# Designing a minibinder for a lipocalin-like protein from Arcicella

The target is a lipocalin-like protein from Arcicella, possibly a single domain of it, and the binder is a helical miniprotein of 81 residues. All structures here are computed, and so is every gain or loss in binding; none has been checked by experiment.

Target sequence: MKNILLILLISTAFFLQSCDERITPNSNTPEVIPPTKTELLTSQTWQYNEVVIRGGTKTVVQFSRPNSIGLSSEFSTVLTTYKADGTYSSSGNGGTTTGRWQFLADETQVALTNANGKRQVFDIAVISKEKFDYTQTTKKADFGDDSLWALFLAQYGLPTTSTEVVVAISTIPK

Starting design: DEEEEFQKLMKFFLKYFLLANLPSGGGGAVVKKLYKIFSKEEIKELAKFLKETSSNPKKGPKAKELAEDLLEMIEALKEEQ

Backbone model:
């Protein structure tokens, strides 16, 4: 479709010299095709907008643009680009991370595998031209160490009775 | 006092662990901040604790994964320093 539109534009530029031909009505007006999730993900460079952590009924903000406190410098400068070839790059905060991305579960999840082979799966909450929001759940059962879990909850100010923590990430175009 | 400083170091490190596990590129920056705040001896004690956690059969897979990730970052920056 885009190539047909480009061909028409080029032909229009040359057709100024051939205006004598009878032009038949053109029913090939380009259809509006919604972008794919791959196109939405790969057409932007993404920056963090908000990072919250939830446990029990409590929500704790770790970062919020533009007026965040605490981890602001660690999140505010990070830029992430996803490429159609299945690679990604994140830069900022004193480092660069690269790896591969892949949609899972009928494009409801995204897997990121870094250069060291560490794989993380996130649930996609929103993907549009203006937002890429995703979550990850960490469960107490996966720690197997109640003391470390309690320290983890305390560091984020979460209730000591929490059996899972949800990190909710909002990103927006740079 | 030493136990308090170790708990403070551990709490600080766990606070930034989120950055180490997101596609943020931020884990190295967290560990560099540790060397600005804490002595090499305190970081050595943390590394010992992380090694014990990563090799302990009673720990769950997530606790071992966290310990291994943090230890790897500390060792990488130790070679830079």
């Amino acid at each position: 479709m885009k190539n047909i539109l480009l061909i028409l534009l080029i032909s229009t530029a040359f057709f100024l010299q051939s205006c004598d031909e009878r032009i038949t009505p053109n029913s090939n007006t380009p259809e509006v095709i919604p972008p794919t999730k791959t196109e939405l993900l790969t057409s932007q460079t993404w920056q963090y907008n908000e990072v919250v952590i939830r446990g029990g009924t409590k929500t704790v903000v770790q970062f919020s643009r533009p007026n965040s406190i605490g981890l602001s410098s660690e999140f505010s400068t990070v830029l992430t680009t996803y490429k159609a070839d299945g690679t990604y790059s994140s830069s900022g905060n004193g480092g660069t991370t690269t790896g591969r991305w892949q949609f899972l579960a009928d494009e409801t999840q995204v897997a990121l595998t870094n250069a060291n082979g560490k794989r993380q799966v996130f649930d996609i909450a929103v993907i549009s031209k203006e937002k890429f929001d995703y979550t990850q759940t960490t469960k107490k059962a996966d720690f197997g160490d109640d003391s470390l879990w309690a320290l983890f909850l305390a560091q984020y100010g979460l209730p000591t009775t929490s059996t899972e923590v949800v990190v909710a990430i909002s990103t927006i175009p740079k | 006092d030493e136990e308090e400083e170790f708990q403070k170091l551990m709490k600080f490190f766990l606070k930034y662990f989120l950055l180490a596990n997101l596609p943020s590129g931020g884990g190295g920056a967290v560990v560099k901040k540790l060397y600005k705040i804490f002595s090499k001896e305190e970081i050595k004690e943390l590394a010992k604790f992380l090694k014990e956690t990563s090799s302990n059969p009673k720990k769950g897979p997530k606790a071992k994964e966290l310990a291994e990730d943090l230890l790897e970052m500390i060792e990488a920056l130790k070679e830079e320093q």

The binder's helix 1 lays Leu14, Leu18 and Leu19 against a largely hydrophobic target surface that includes Phe75, Leu151, Tyr156 and Val167. The following loop brings Leu22 and Pro23 to the target's strands, while Lys33 in helix 2 pairs with target Glu74. Binder residues in and just before helix 4 meet target Asp142, Phe143, Asp145 and Lys118.

Each design is compared with the baseline, the best design up to that point.

## Helix 1, its loop and helix 4

Problem: What happens when N21S, at the end of helix 1, is combined with A63I in helix 4?

Solution: The pair outperforms the starting design in silico and becomes the baseline. Binder Ser21 keeps the backbone hydrogen bond to target Gln120 but gives up the bond Asn21 makes to Lys118. Binder Ala63 only grazes the target, whereas Ile63 rests against Phe143. A larger hydrocarbon side chain suits an aromatic neighbour, though this design cannot separate the two mutations.

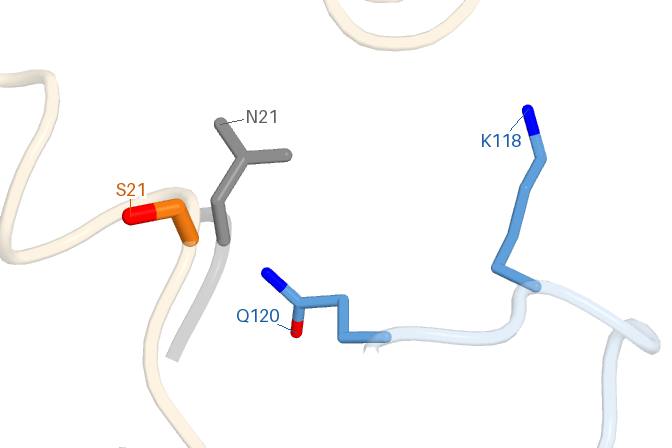
N21S near target Lys118 and Gln120, with the old side chain in gray, the new one in orange and target residues in blue. Dashes in these pictures mark polar contacts in a single prediction; some don't hold up in repeat predictions, and the text doesn't count them.

Problem: How does G25V fare in the loop after helix 1?

Solution: It underperforms in silico and is dropped. Binder Gly25 shares a backbone hydrogen bond with target Thr96, while Val25 bonds through its backbone to Thr97. Valine restricts a backbone more than glycine does, and here it may shift the loop without adding any packing in return.

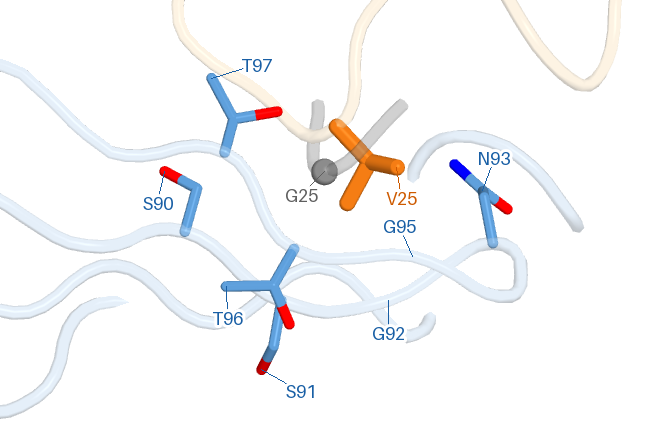
G25V beside target Ser90 to Asn93 and Gly95 to Thr97.

Problem: What does L14F do in helix 1?

Solution: In silico it outperforms the baseline, and Phe14 is carried forward. Like the leucine, it touches target Phe143, Leu151 and Phe152 and makes a backbone hydrogen bond to Tyr156, but it also reaches Gln155. Elsewhere, binder Lys15 gains a salt bridge to Glu74, Phe49 meets Leu148, and Ile63 forms a backbone bond with Asp142. The broader ring may help seat the binder against this aromatic patch.

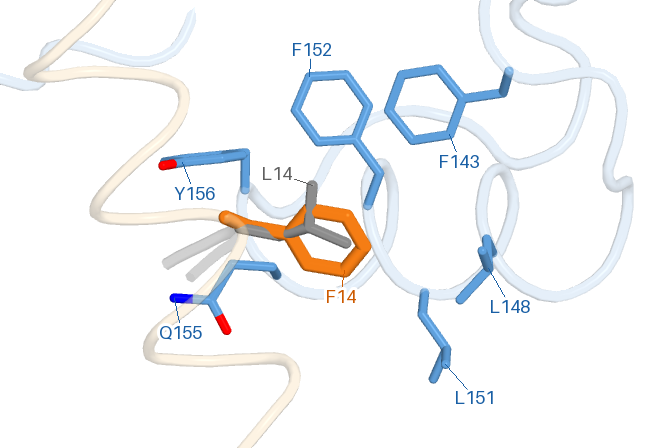
L14F among target Phe143, Leu148, Leu151, Phe152, Gln155 and Tyr156.

Problem: What follows from I63A, which restores the starting residue in helix 4?

Solution: The design underperforms by a wide margin in silico, so Ile63 stays. Alanine loses the packing against target Phe143 and the backbone bond with Asp142, and the contacts of binder Lys11, Lys15 and Phe17 with Gln155, Glu74 and Thr138 disappear too. This design isolates position 63, and suggests that its hydrophobic bulk steadies the wider interface.

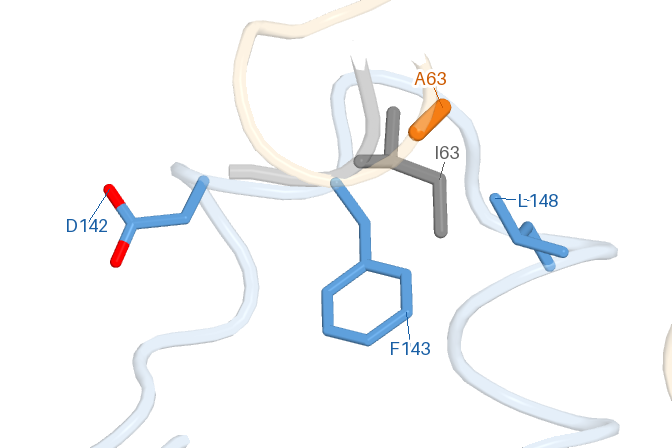
I63A next to target Asp142, Phe143 and Leu148.

Problem: How does the binder respond to M10A in helix 1 with P61G and E65H in helix 4?

Solution: It heavily underperforms in silico, and the set is discarded. In the baseline, binder Met10 touches target Leu151, Pro61 touches Asp142 and Glu65 touches Lys118. The new design cannot be placed reliably, so its contacts are unknown. Lost hydrophobic surface, a looser backbone and a missing negative charge could each contribute.

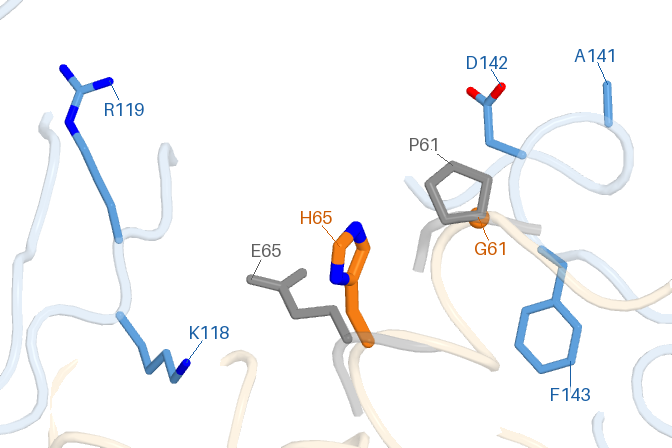
P61G and E65H with target Lys118, Arg119, Ala141, Asp142 and Phe143.

## The contact face of helix 1

Problem: What comes of pairing K11V with F14I?

Solution: The pair underperforms badly in silico, leaving the baseline as it is. Binder Val11 scarcely reaches target Gln155, which Lys11 lies against. Ile14 keeps Phe152 and Gln155 and leans on Tyr156, but loses Phe143 and Leu151. Both new residues branch close to the backbone, which may suit this helix poorly; neither is tested alone.

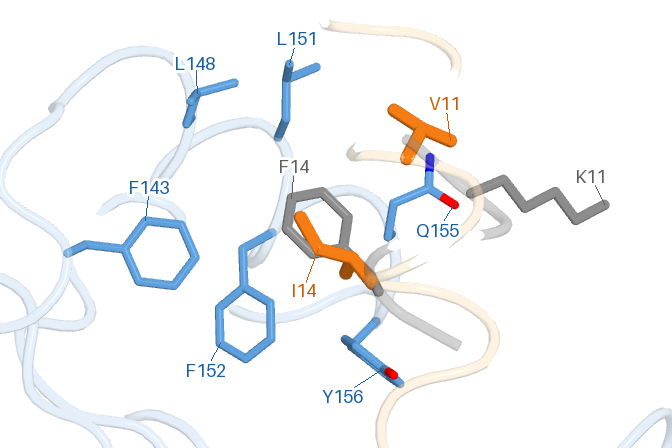
F14I and K11V with target Phe143, Leu148, Leu151, Phe152, Gln155 and Tyr156.

Problem: What if K15F and F17W are made together with the loop mutation G25V?

Solution: This design outperforms the baseline in silico, and all three mutations are kept. Binder Trp17 retains the contacts of Phe17 with target Thr138 and Phe152, adds Ile53, Tyr156, Val165 and Val167, and hydrogen-bonds to Thr138. Tryptophan offers both a broad nonpolar face and a hydrogen-bond donor, an apt combination here. Phe15 stays against Leu71 but forfeits the salt bridge to Glu74, and Val25 now lies against Ser91 and Gly92.

Trp17 is a plausible source of the gain, but it is not isolated. G25V underperforms alone in an earlier baseline, so it may be a passenger or may depend on its new surroundings.

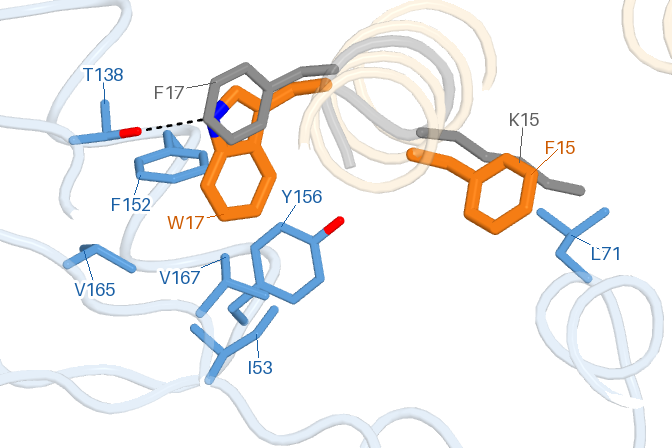
F17W and K15F with target Ile53, Leu71, Thr138, Phe152, Tyr156, Val165 and Val167.

Problem: Does F15L change the prediction?

Solution: The design matches the baseline in silico, and Phe15 remains. Either binder residue touches target Leu71, so an aromatic ring appears unnecessary for that contact.

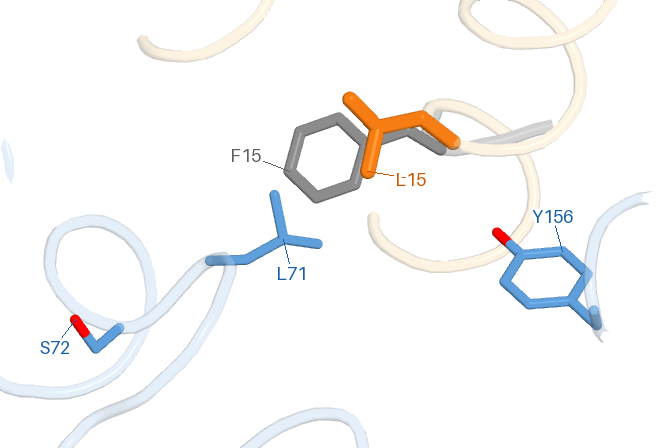
F15L near target Leu71, Ser72 and Tyr156.

## Around the loop and the rim

Problem: How do L22P in the loop and P61V in helix 4 perform together?

Solution: They underperform severely in silico and are set aside. Binder Pro22 keeps target Tyr48 and Ile169 but trades Phe75 for Tyr134. Val61 hardly reaches Asp142, on which Pro61 rests, and binder Lys59 loses its packing with Asp145 and Leu148. Adding one proline and removing another could reshape both segments, and either may be responsible.

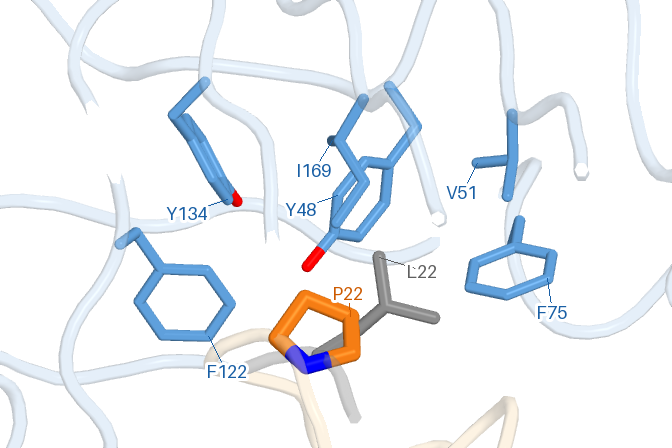
L22P among target Tyr48, Val51, Phe75, Phe122, Tyr134 and Ile169.

Problem: What is the effect of D69N in helix 4?

Solution: In silico it performs on a par with the baseline, which keeps Asp69. The binder's salt bridge to target Lys118 becomes a hydrogen bond with some packing. A neutral polar partner seems to serve about as well as a charged one.

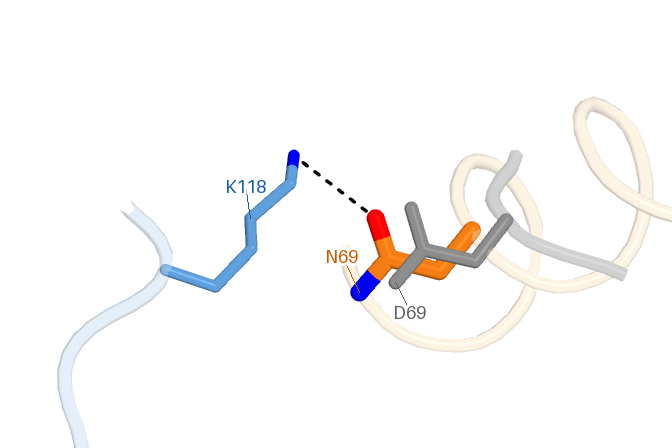
D69N beside target Lys118.

Problem: And K11A, in helix 1?

Solution: It comes out level in silico and is not adopted. Binder Lys11 lies against target Gln155, whereas Ala11 hydrogen-bonds to it through the backbone. The long side chain looks dispensable, which hints that the earlier K11V and F14I result involves more than losing lysine.

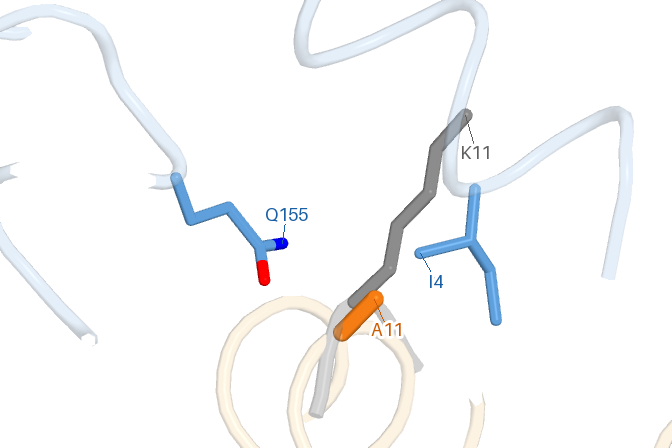
K11A with target Ile4 and Gln155.

Problem: What happens with A20R at the end of helix 1, plus L22P and G26M in the loop?

Solution: The combination greatly underperforms in silico and is dropped. In the baseline, binder Ala20 makes a backbone hydrogen bond to target Gln120, Leu22 sits against Tyr48, Phe75 and Ile169, and Gly26 skims Thr97. No dependable bound arrangement emerges for the new design. Crowding and a stiffer loop are possible causes, but no contacts are available to support either.

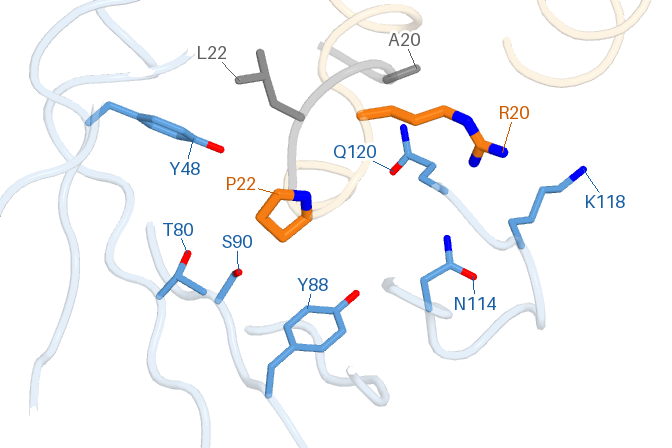
L22P and A20R, laid onto the baseline's pose, with target Tyr48, Thr80, Tyr88, Ser90, Asn114, Lys118 and Gln120.

Problem: How does L19F fare in helix 1?

Solution: It ties with the baseline in silico, so Leu19 stays. Binder Phe19 keeps the contact with target Phe75 and adds Glu74. Extra surface need not bring a predicted gain, perhaps because a carboxylate is an indifferent partner for a nonpolar ring.

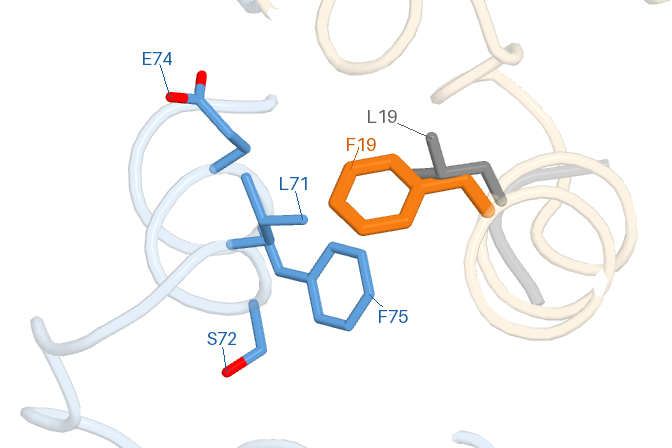
L19F near target Leu71, Ser72, Glu74 and Phe75.

Problem: What results from K11P in helix 1, L22P in the loop and K33A in helix 2?

Solution: The design underperforms sharply in silico and is not kept. Its position on the target is too uncertain to read contacts from. Proline at binder position 11 could disrupt the helix beside target Gln155, and Ala33 cannot make the salt bridge that Lys33 forms with Glu74. L22P again accompanies a large loss, but it is never tested alone.

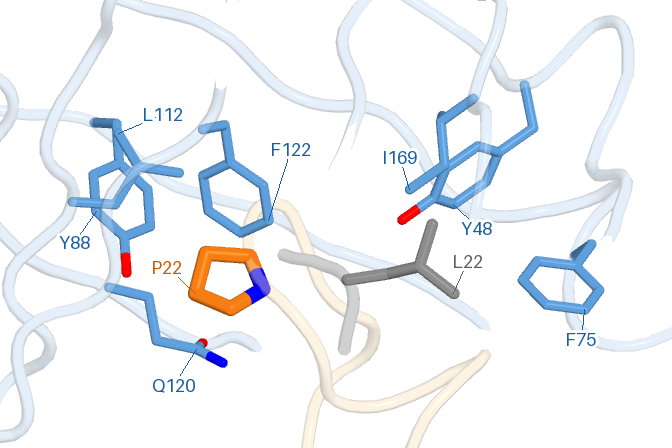
L22P with target Tyr48, Phe75, Tyr88, Leu112, Gln120, Phe122 and Ile169.

## Helix 1, helix 4 and the loop revisited

Problem: What does the reversal F14L do in the current baseline?

Solution: In silico the two designs are about even, and Phe14 is retained. Binder Leu14 loses target Gln155 but holds Phe143, Leu148, Leu151, Phe152 and the backbone bond to Tyr156. The ring's earlier advantage thus depends on context, possibly because Trp17 now covers part of the same patch.

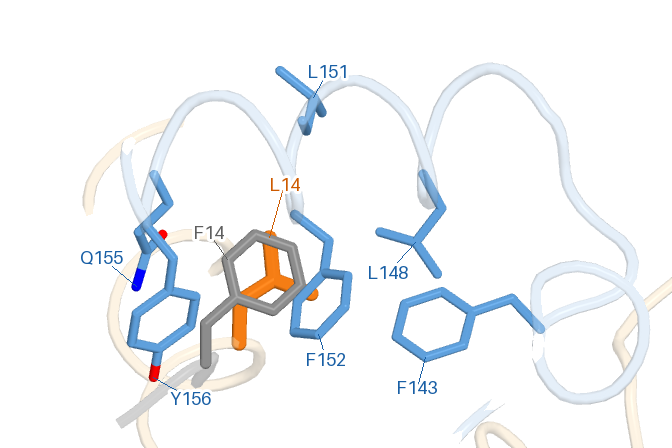
F14L among target Phe143, Leu148, Leu151, Phe152, Gln155 and Tyr156.

Problem: How does the charge reversal E65K perform in helix 4?

Solution: It neither outperforms nor underperforms in silico, and Glu65 stays. Binder Glu65 touches target Lys118, while Lys65 finds no lasting partner. That contact also vanishes with F15L, D69N and L19F, so it probably contributes little.

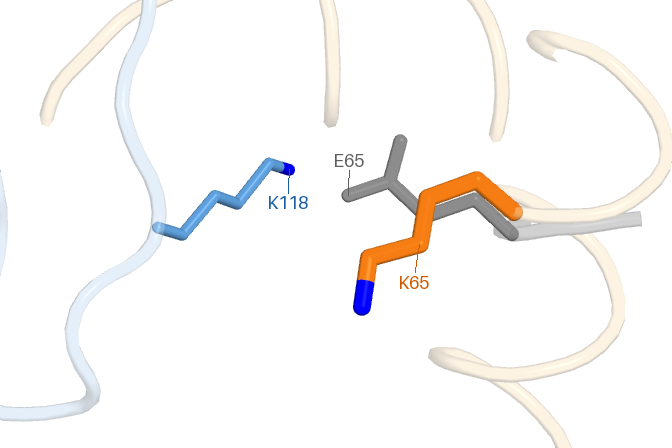
E65K near target Lys118.

Problem: What does P23I do in the loop?

Solution: It underperforms by a large margin in silico, and Pro23 is kept. The binder's proline lies against target Leu112 and Tyr134 and makes a backbone hydrogen bond to Tyr48. Ile23 instead touches Tyr48 and Phe75, and binder Trp17 loses Ile53 and Thr138, hydrogen bond included. Proline's rigid ring probably sets the loop's shape and helps position helix 1.

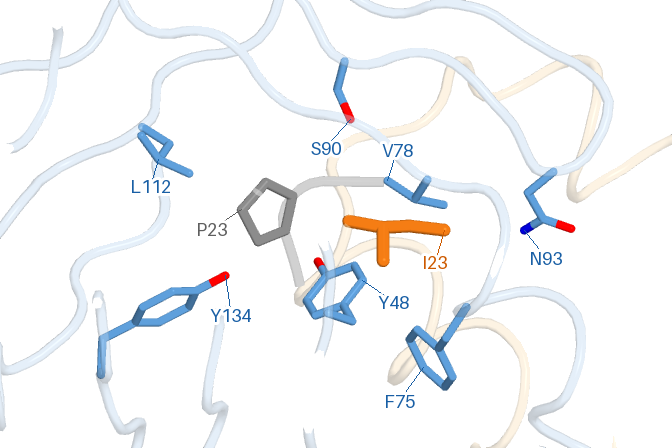
P23I with target Tyr48, Phe75, Val78, Ser90, Asn93, Leu112 and Tyr134.

## The whole interface

The best design carries L14F, K15F, F17W, N21S, G25V and A63I. It far outperforms the starting design in silico, and its interface is predicted with confidence.

Final design: DEEEEFQKLMKFFFFYWLLASLPSVGGGAVVKKLYKIFSKEEIKELAKFLKETSSNPKKGPKIKELAEDLLEMIEALKEEQ

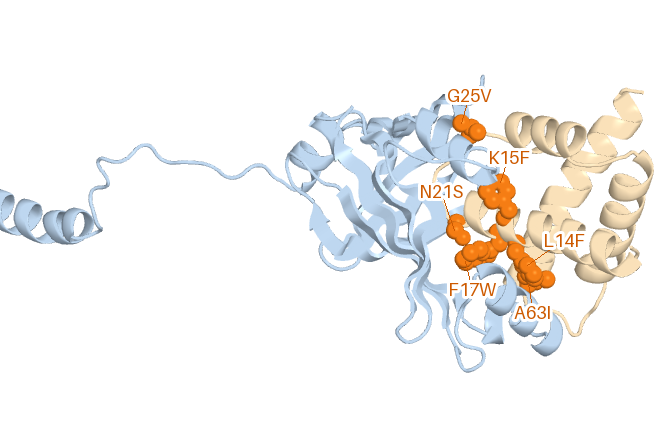
The final complex, with the target in pale blue, the binder in pale orange and the side chains that differ from the start as orange spheres.

The predictions favor a hydrophobic face on helix 1: phenylalanine or leucine at binder position 14 against target Phe143, Leu151 and Phe152, and, though it is never isolated, tryptophan at 17 reaching Thr138, Tyr156 and Val167. Single mutations give the clearest support to Ile63 against target Phe143 and Pro23 against Leu112 and Tyr134. Leucine and phenylalanine serve equally at binder positions 15 and 19, while 11, 65 and 69 tolerate the loss or reversal of charge tried there.

The predictions argue against shrinking binder Ile63 to alanine or exchanging Pro23 for isoleucine. With less certainty, because these mutations appear only in combinations, they favor keeping Leu22 and Pro61 and avoiding isoleucine at 14 or proline within helix 1.